# Reading the interface of a minibinder against a GCN5-related N-acetyltransferase

The starting design is a 67-residue minibinder with four strands and a helix, sitting with its first strand against a strand of the target, a GCN5-related N-acetyltransferase from Verrucomicrobiota. All structures and binding outcomes here are computed, and none has been checked by experiment.

Target sequence: MSGSAQNCRAGSPHPAVAPNTAESGALALQDAASSREGIFSIEPAQPQDGASIGELLGAAGLPHEDFAPHLNRFLVARRGQQVIGAVGAEVIGEDALLRSLVVDLGARRAGLGEALVRRIENEAAGWGVQRWWLLTTTAEEFFRKRGFRVTPRNEAPAGIAATAEFRGLCPSMAACLSRERRSA

Starting binder: NKDGRRIFYIPAKDEKGRSRAYEIEFKGDTVTLYSIQSKTTTNLTSPDFDESKLTVSEQKVYDFLRQ

In silico complex, binder last:
Amino acid sequence: MSGSAQNCRAGSPHPAVAPNTAESGALALQDAASSREGIFSIEPAQPQDGASIGELLGAAGLPHEDFAPHLNRFLVARRGQQVIGAVGAEVIGEDALLRSLVVDLGARRAGLGEALVRRIENEAAGWGVQRWWLLTTTAEEFFRKRGFRVTPRNEAPAGIAATAEFRGLCPSMAACLSRERRSA
Amino acid sequence: NKDGRRIFYIPAKDEKGRSRAYEIEFKGDTVTLYSIQSKTTTNLTSPDFDESKLTVSEQKVYDFLRQ
């Protein structure tokens, strides 16, 4: 039975440089109004968010049929009632697999991916997590800038190695990255 | 939240038009602004707070919070 080929992507939330030229007083007021309309929160996922998370993952070309059992370790980003991003974890002892990081296309330029990673790492302190693991084909640079280092897959603990992603859902060429929890 | 903490995120553009996001935390009487991209924290309610040191985009966020 072949697994899904896309589950190894932790998402590709990239900041991009946008050309924006004028900083007059009128533009400053417009920016403030846009900021109010763009305000978002990051909250634990609810059971009813499953459909929205699945849609985001599918649109990003990521696996979207295996995350539901792990929803109790997911966060969602919301703008109003809309889910605009998600991230999840699979916790095994003191290790966690970071998975399913996805950001809606309209929100990619706002640093939402970094905010999601920051928040799940903060939540995970309450889950006993001391070390993070992930597989990615597309987001290595994003995670390296956030203190992850490329780590041989065979150094992953047995519990992490037993996850579906490590067993074969991700291509063998996907980079394995890890990071210790930051000190409090 | 039940802890008396509220956290939300305000996107903004910096002076070069680059996308920025700020995490705003209300905890008791303390308000902090964390810049997602620069990884710096400013305690907006500290006696040591100096508004003149805010960047342009941080100033826009601070002005929004004060209204």

Binder Tyr9 makes a backbone hydrogen bond with target Phe40, packs against the target's Phe40, Ser41, Ile42, Ala115 and Arg119, and also hydrogen-bonds to that arginine. Binder Phe8 and Phe64 touch target Ile39. Along a target helix, the binder's Tyr34 and Ile36 provide packing, while its Glu23 and Lys39 form salt bridges with target Arg118 and Glu114, respectively.

Each round mutates the baseline, meaning the best design so far, and is compared with it.

## The first strand and the helix-facing sheet

Round 1 is P11R. Binder Pro11, in the first strand, rests on target Gly38. My read is that predicted affinity probably takes a large loss, so the baseline stays. The variant has no reliable docked position. Proline is compact and restrains the backbone, and a long, charged arginine may fit poorly so close to the target's main chain.

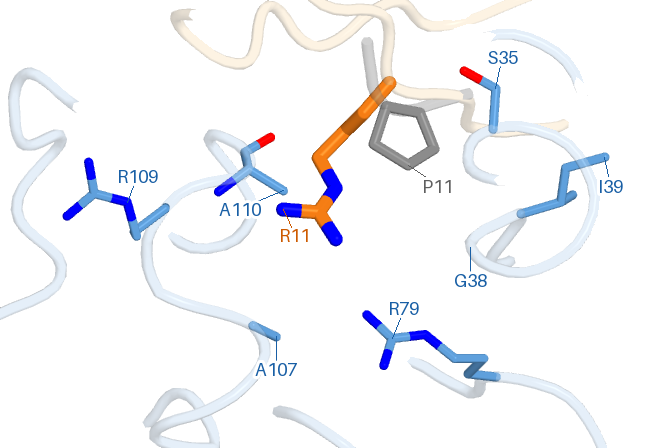
P11R near target Gly38, Ile39 and Arg109, with the old side chain in gray, the new one in orange and target residues in blue. Only one of the repeated predictions is pictured each time, with dashes for its possible hydrogen bonds; some don't hold up in repeat predictions, and the text doesn't count them.

Round 2 is R18A+Y34T. Binder Arg18, in the second strand, has no consistent target contact, while Tyr34, in the third, lies against target Arg118. Once these are in the sequence, predicted affinity is lower, and neither is kept. Thr34 only grazes the arginine, the binder shifts, and its Lys39 loses the salt bridge to target Glu114. An aromatic face suits arginine's flat guanidinium group, so losing the ring is a plausible cause, though R18A may contribute.

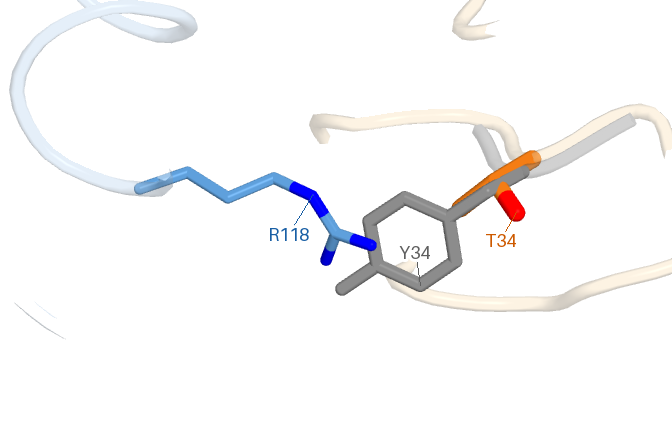
Y34T beside target Arg118.

Round 3 is I10F. Binder Ile10, in the first strand, scarcely reaches target Ile39. Predicted binding improves, and I10F enters the baseline. Phe10 packs on both Glu37 and Ile39 of the target. The pose adjusts: binder Arg6 gains a hydrogen bond to the backbone of target Thr21, and binder Phe8 picks up target Asn20 and Leu29, although the Lys39 salt bridge goes. The ring probably covers surface that isoleucine cannot reach.

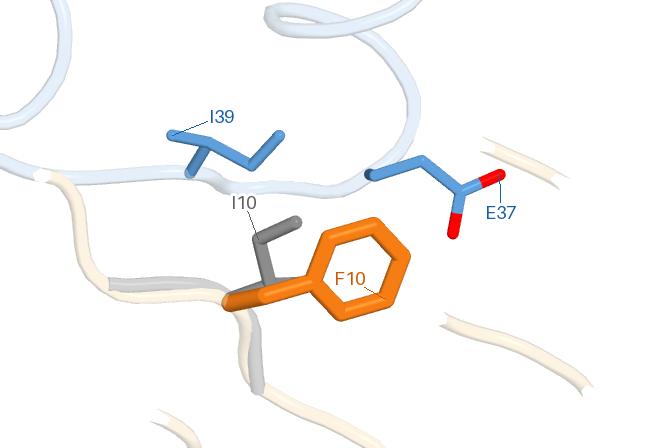
I10F beside target Glu37 and Ile39.

Round 4 is V31I+I36V. Binder Val31, in the third strand, packs on target Leu27, and Ile36, in the following loop, covers target Glu114 and Ala115. With this pair, modelled affinity falls steeply, and both are dropped. No dependable pose emerges. Each mutation changes just one carbon, so crowding at 31 or a gap at 36 might be responsible, but this round cannot separate them.

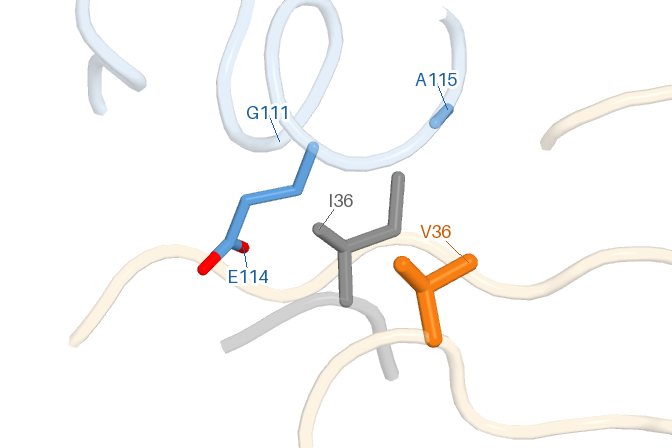
I36V near target Gly111, Glu114 and Ala115.

## Around the target's N-terminal stretch and Gly38 loop

Round 5 is S19L+Y62W. Binder Ser19, in the second strand, touches target Arg109, and Tyr62, in the binder's helix, packs on target Leu27. Per the model, binding moves downward, leaving the baseline in place. Leu19 adds contact with target Ala110, but Trp62 leaves Leu27 for target Ala16. The binder shifts, its Arg6 loses the hydrogen bond to target Thr21, and its Phe8 changes partners. The extra bulk seems to disturb existing packing more than it adds.

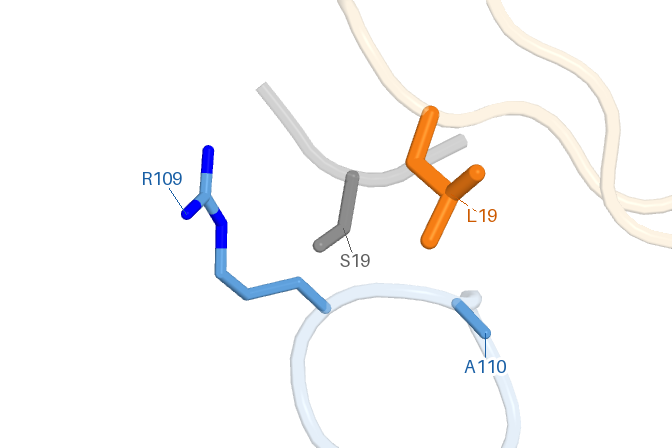
S19L beside target Arg109 and Ala110.

Round 6 is F10L+D29S. Binder Phe10 covers target Glu37 and Ile39, and the binder's loop residue Asp29 makes a backbone hydrogen bond to target Ser24. Modelled in complex, the variant looks like a much weaker binder and is set aside. Leu10 keeps only Ile39, Ser29 has no lasting contact, and the pose moves. Like isoleucine, leucine misses Glu37, which fits a preference for a ring, but the loop mutation could matter too.

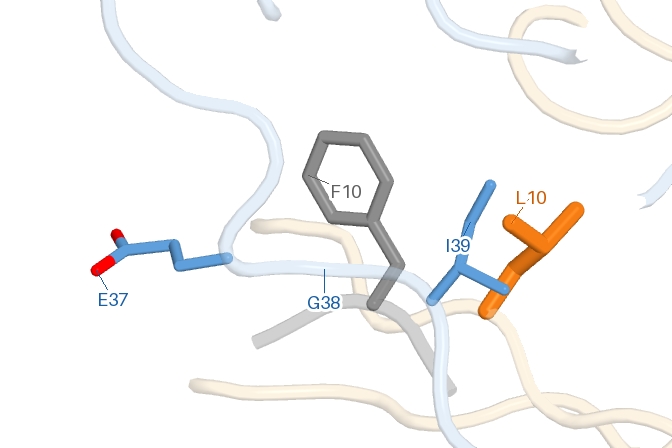
F10L near target Glu37, Gly38 and Ile39.

Round 7 is N1R+F64V. The binder's terminal Asn1 makes no steady contact, while Phe64, in its helix, packs on target Ala33, Glu37 and Ile39. I read the prediction as a probable large loss in affinity, so neither carries forward. Both new residues are out of steady contact, and in the shifted pose binder Phe10 loses target Glu37. Valine is probably too short for this patch, making F64V the likelier cause, though it is not tested alone.

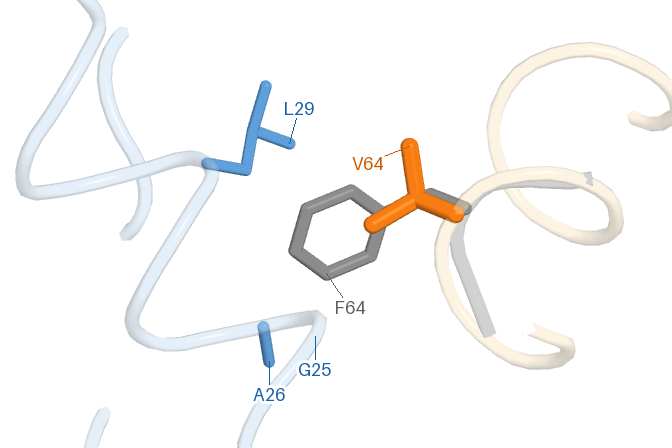
F64V with target Gly25, Ala26 and Leu29.

Round 8 tries P11R on the baseline containing Phe10, where binder Pro11 still rests on target Gly38. With arginine in the sequence, computed affinity is far lower, and the baseline holds. Again the model finds no convincing pose. Better packing next door evidently does not make up for replacing the proline.

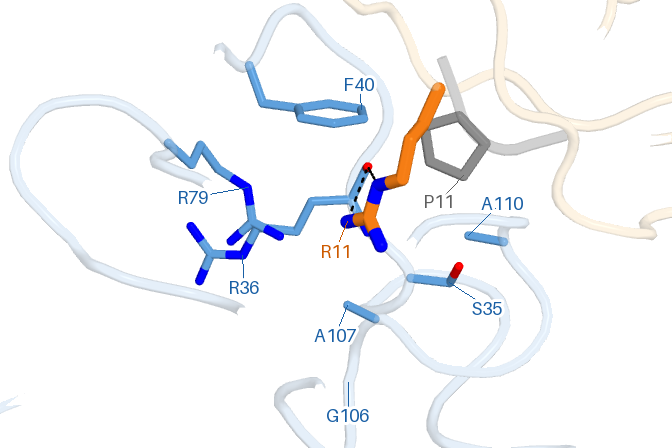
P11R near target Ser35, Arg36, Phe40 and Arg79.

Round 9 is R6Y+F10P, both in the first strand. Binder Arg6 hydrogen-bonds to the backbone of target Thr21 and touches target Ala22, while Phe10 covers target Glu37 and Ile39. Predicted binding worsens greatly, and the pair is discarded. The docking is too uncertain to assign contacts. Proline at 10 removes both the ring and a backbone NH, which could distort the strand, and tyrosine may not reproduce the arginine's hydrogen bond.

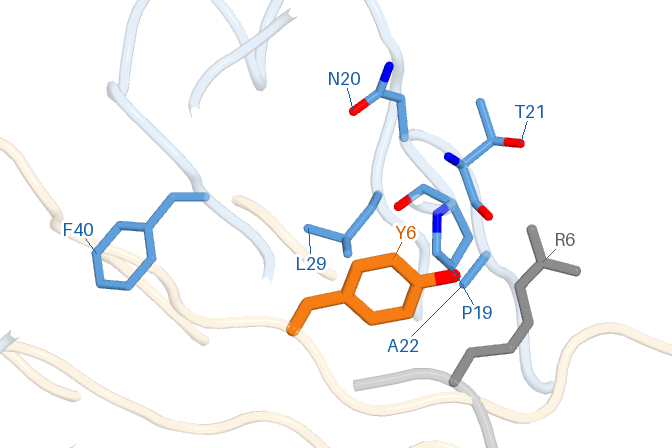
R6Y near target Asn20, Thr21 and Ala22.

## The Glu114 helix and the Leu27 strand

Round 10 is I36V+Q67S. Binder Ile36 packs on target Glu114 and Ala115, and the terminal Gln67 just brushes target Gln30. With these mutations, expected affinity falls sharply, so the baseline is unchanged. The complex has no well-defined arrangement. I36V has now accompanied a large loss with two different partners, which suggests that valine is too small here without proving it.

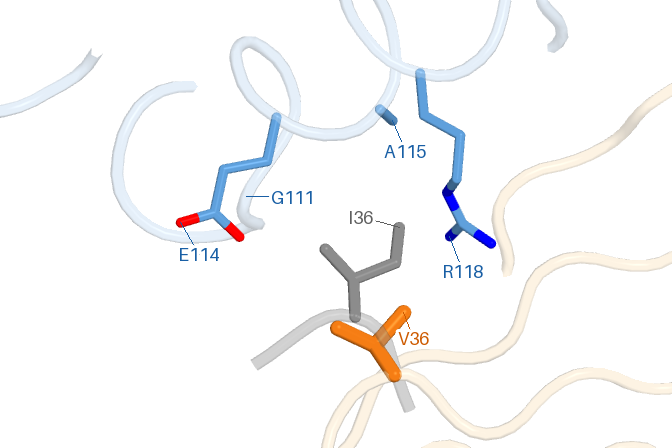
I36V near target Glu114, Ala115 and Arg118.

Round 11 is N1Q+F8A. Binder Asn1 stays clear of the target, whereas Phe8 sits among target Asn20, Ala22, Leu29 and Ile39. The model moves binding a long way downward, and neither mutation stays. It cannot place the binder with confidence. Phe8 bridges separate stretches of the target, and a methyl group could hardly do that, so I suspect F8A more than the mild terminal change.

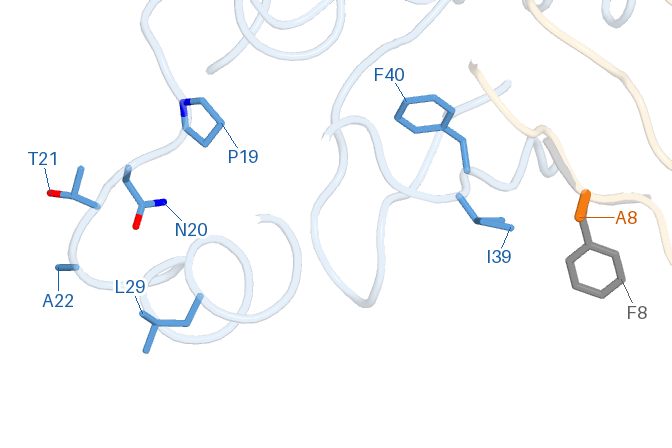
F8A among target Asn20, Ala22, Leu29 and Ile39.

Round 12 is Y34E+I36K. Binder Tyr34 lies on target Arg118, and Ile36 on target Glu114 and Ala115. The modelled variant appears to be a far weaker binder and is not kept. There is no trustworthy pose. On paper, the new charges complement Arg118 and Glu114. They also replace packing surfaces with groups that are costly to pull out of water, which may outweigh any attraction.

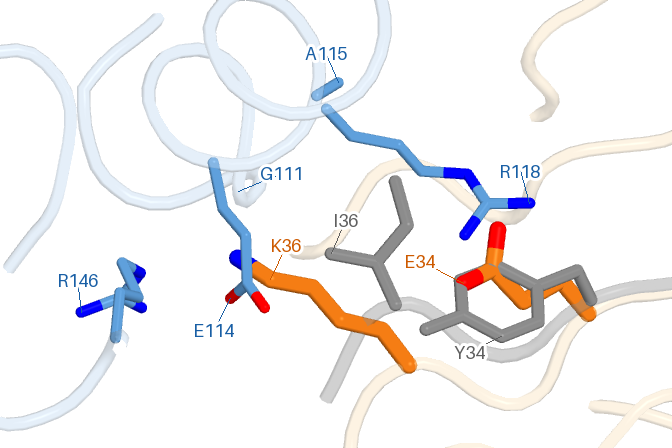
Y34E+I36K near target Glu114, Ala115 and Arg118.

Round 13 is R20E+L65R. Binder Arg20, in the second strand, lightly touches target Ala110. Leu65, in the binder's helix, packs on target Leu27 and shares a backbone hydrogen bond with target Ala28. My read of the prediction is a probable steep loss in affinity, and the baseline stands. No stable placement is found. Arginine is a poor partner for a leucine surface, though the charge reversal at 20 may share the blame.

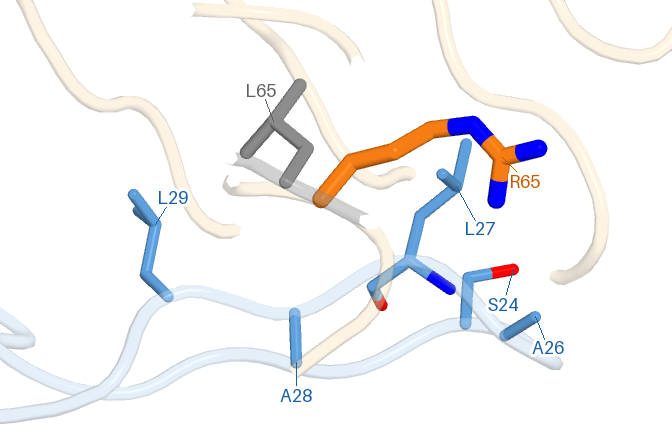
L65R near target Leu27, Ala28 and Leu29.

Round 14 is I36T alone, at the binder residue covering target Glu114 and Ala115. Once threonine is in, predicted affinity is lower, so Ile36 stays. Thr36 hardly touches Glu114 and loses Ala115. The pose slides, costing binder Arg6 and Phe8 their contacts with the target's Asn20 to Ala22 stretch. This isolated change suggests that position 36 needs more nonpolar bulk than threonine offers.

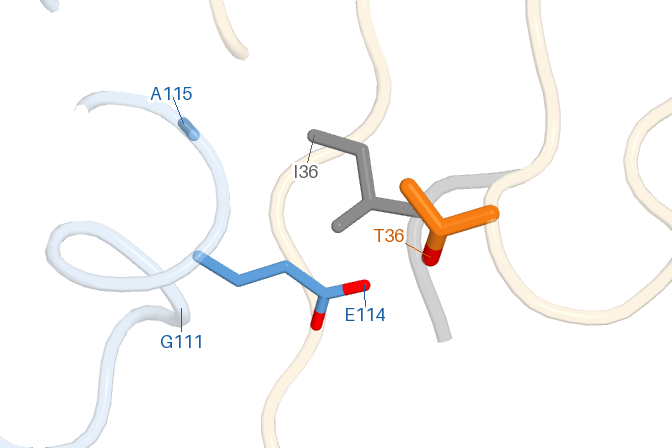
I36T near target Gly111, Glu114 and Ala115.

## The Ile39 patch and the surface around Phe40

Round 15 is I36Y+F64Y. Binder Ile36 contacts target Glu114 and Ala115, and Phe64 contacts target Ala33, Glu37 and Ile39. Computed binding improves, and both join the baseline. Tyr36 keeps the old contacts and reaches target Arg118, while Tyr64 packs on target Leu29, Glu37 and Ile39. Binder Arg5 gains a salt bridge to target Glu123, though it also nears the like-charged Arg119. Binder Ile7 forms a backbone hydrogen bond with target Ile42, while binder Tyr9 loses target Ser41 and Ile42. Both tyrosines supply broad packing surfaces, but neither can be credited separately.

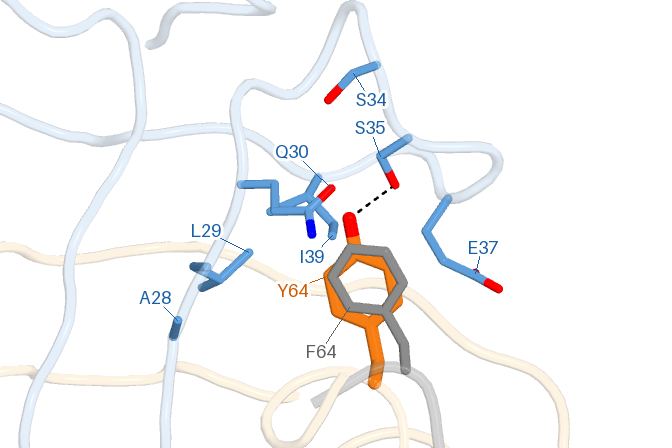
F64Y among target Leu29, Gln30, Ser34, Glu37 and Ile39.

Round 16 is P11R+A21I. Binder Pro11 now touches target Gly38 and Phe40, while Ala21, in the second strand, has no regular contact. With the pair, predicted affinity falls a long way, and both are dropped. Arg11 hydrogen-bonds to the backbones of target Ser35, Gly38 and Gly106, and Ile21 packs on target Phe40 and Ala110. However, the binder shifts, losing its Arg5 salt bridge and its Arg6 hydrogen bond. Given its earlier results alone, P11R is the likely cause, despite its new bonds.

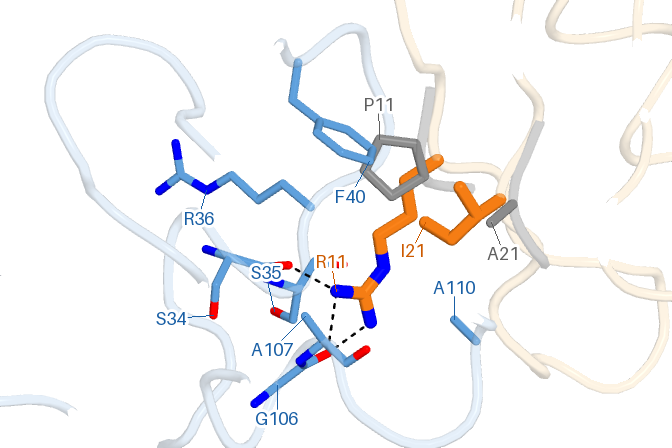
P11R+A21I near target Ser35, Phe40, Gly106 and Ala110.

Round 17 is A21I+Y36I. Binder Ala21 lacks a steady partner, and Tyr36 covers target Glu114, Ala115 and Arg118. Per the model, binding moves upward, and this becomes the baseline. Ile21 packs on target Phe40, Gly111 and Leu112, while Ile36 keeps Glu114 and Ala115. Binder Tyr9 regains target Ser41, Ile42 and Arg119, although the Arg5 salt bridge and Ile7 backbone bond disappear. Ile21 plausibly fills a hydrophobic space that alanine leaves open, but the reversion at 36 may also help.

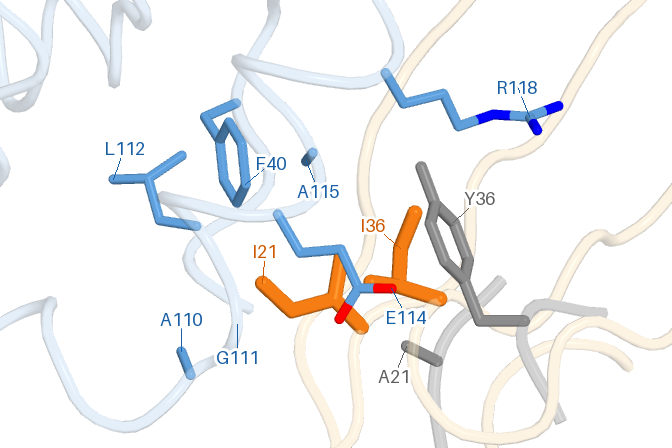
A21I+Y36I near target Phe40, Gly111, Leu112, Glu114 and Ala115.

## What the target wants

The best design overall is the round 17 variant, carrying I10F+A21I+F64Y relative to the start. It is predicted to bind far better than the starting design, with a confidently modelled interface.

Its sequence: NKDGRRIFYFPAKDEKGRSRIYEIEFKGDTVTLYSIQSKTTTNLTSPDFDESKLTVSEQKVYDYLRQ

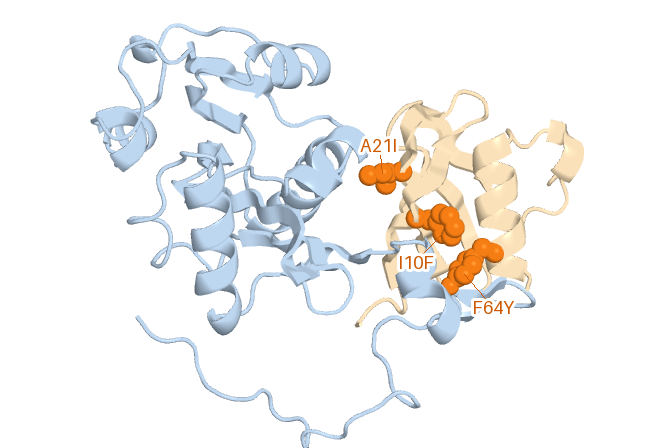
The whole final complex, with the target in pale blue, the binder in pale orange and side chains that differ from the start as orange spheres.

The predictions favor a first strand that pairs with target Phe40 through binder Tyr9, flanked by rings at 8 and 10 and a compact proline at 11. Binder Arg6 extends this contact to the backbone of target Thr21. A branched hydrophobe at binder position 21 suits target Phe40 and Leu112.

In the binder's helix, they favor an aromatic at 64 against target Glu37 and Ile39. In the best design, that tyrosine also hydrogen-bonds to target Ser34 and the backbone of Gln30. Target Leu27 is covered by the binder's Val31, Leu44, Tyr62 and Leu65.

Along the target's Glu114 helix, they favor a ring at binder position 34 and a substantial uncharged side chain at 36, either isoleucine or tyrosine. The salt bridges come from neighboring binder residues, Glu23 to target Arg118 and Lys39 to target Glu114.

The clearest things to avoid are arginine at binder position 11 and threonine at 36, both tested alone. The paired mutations also argue, less directly, against shrinking the rings at 8, 10, 34 and 64, valine at 36, proline at 10, and charges at packing positions 34, 36 and 65.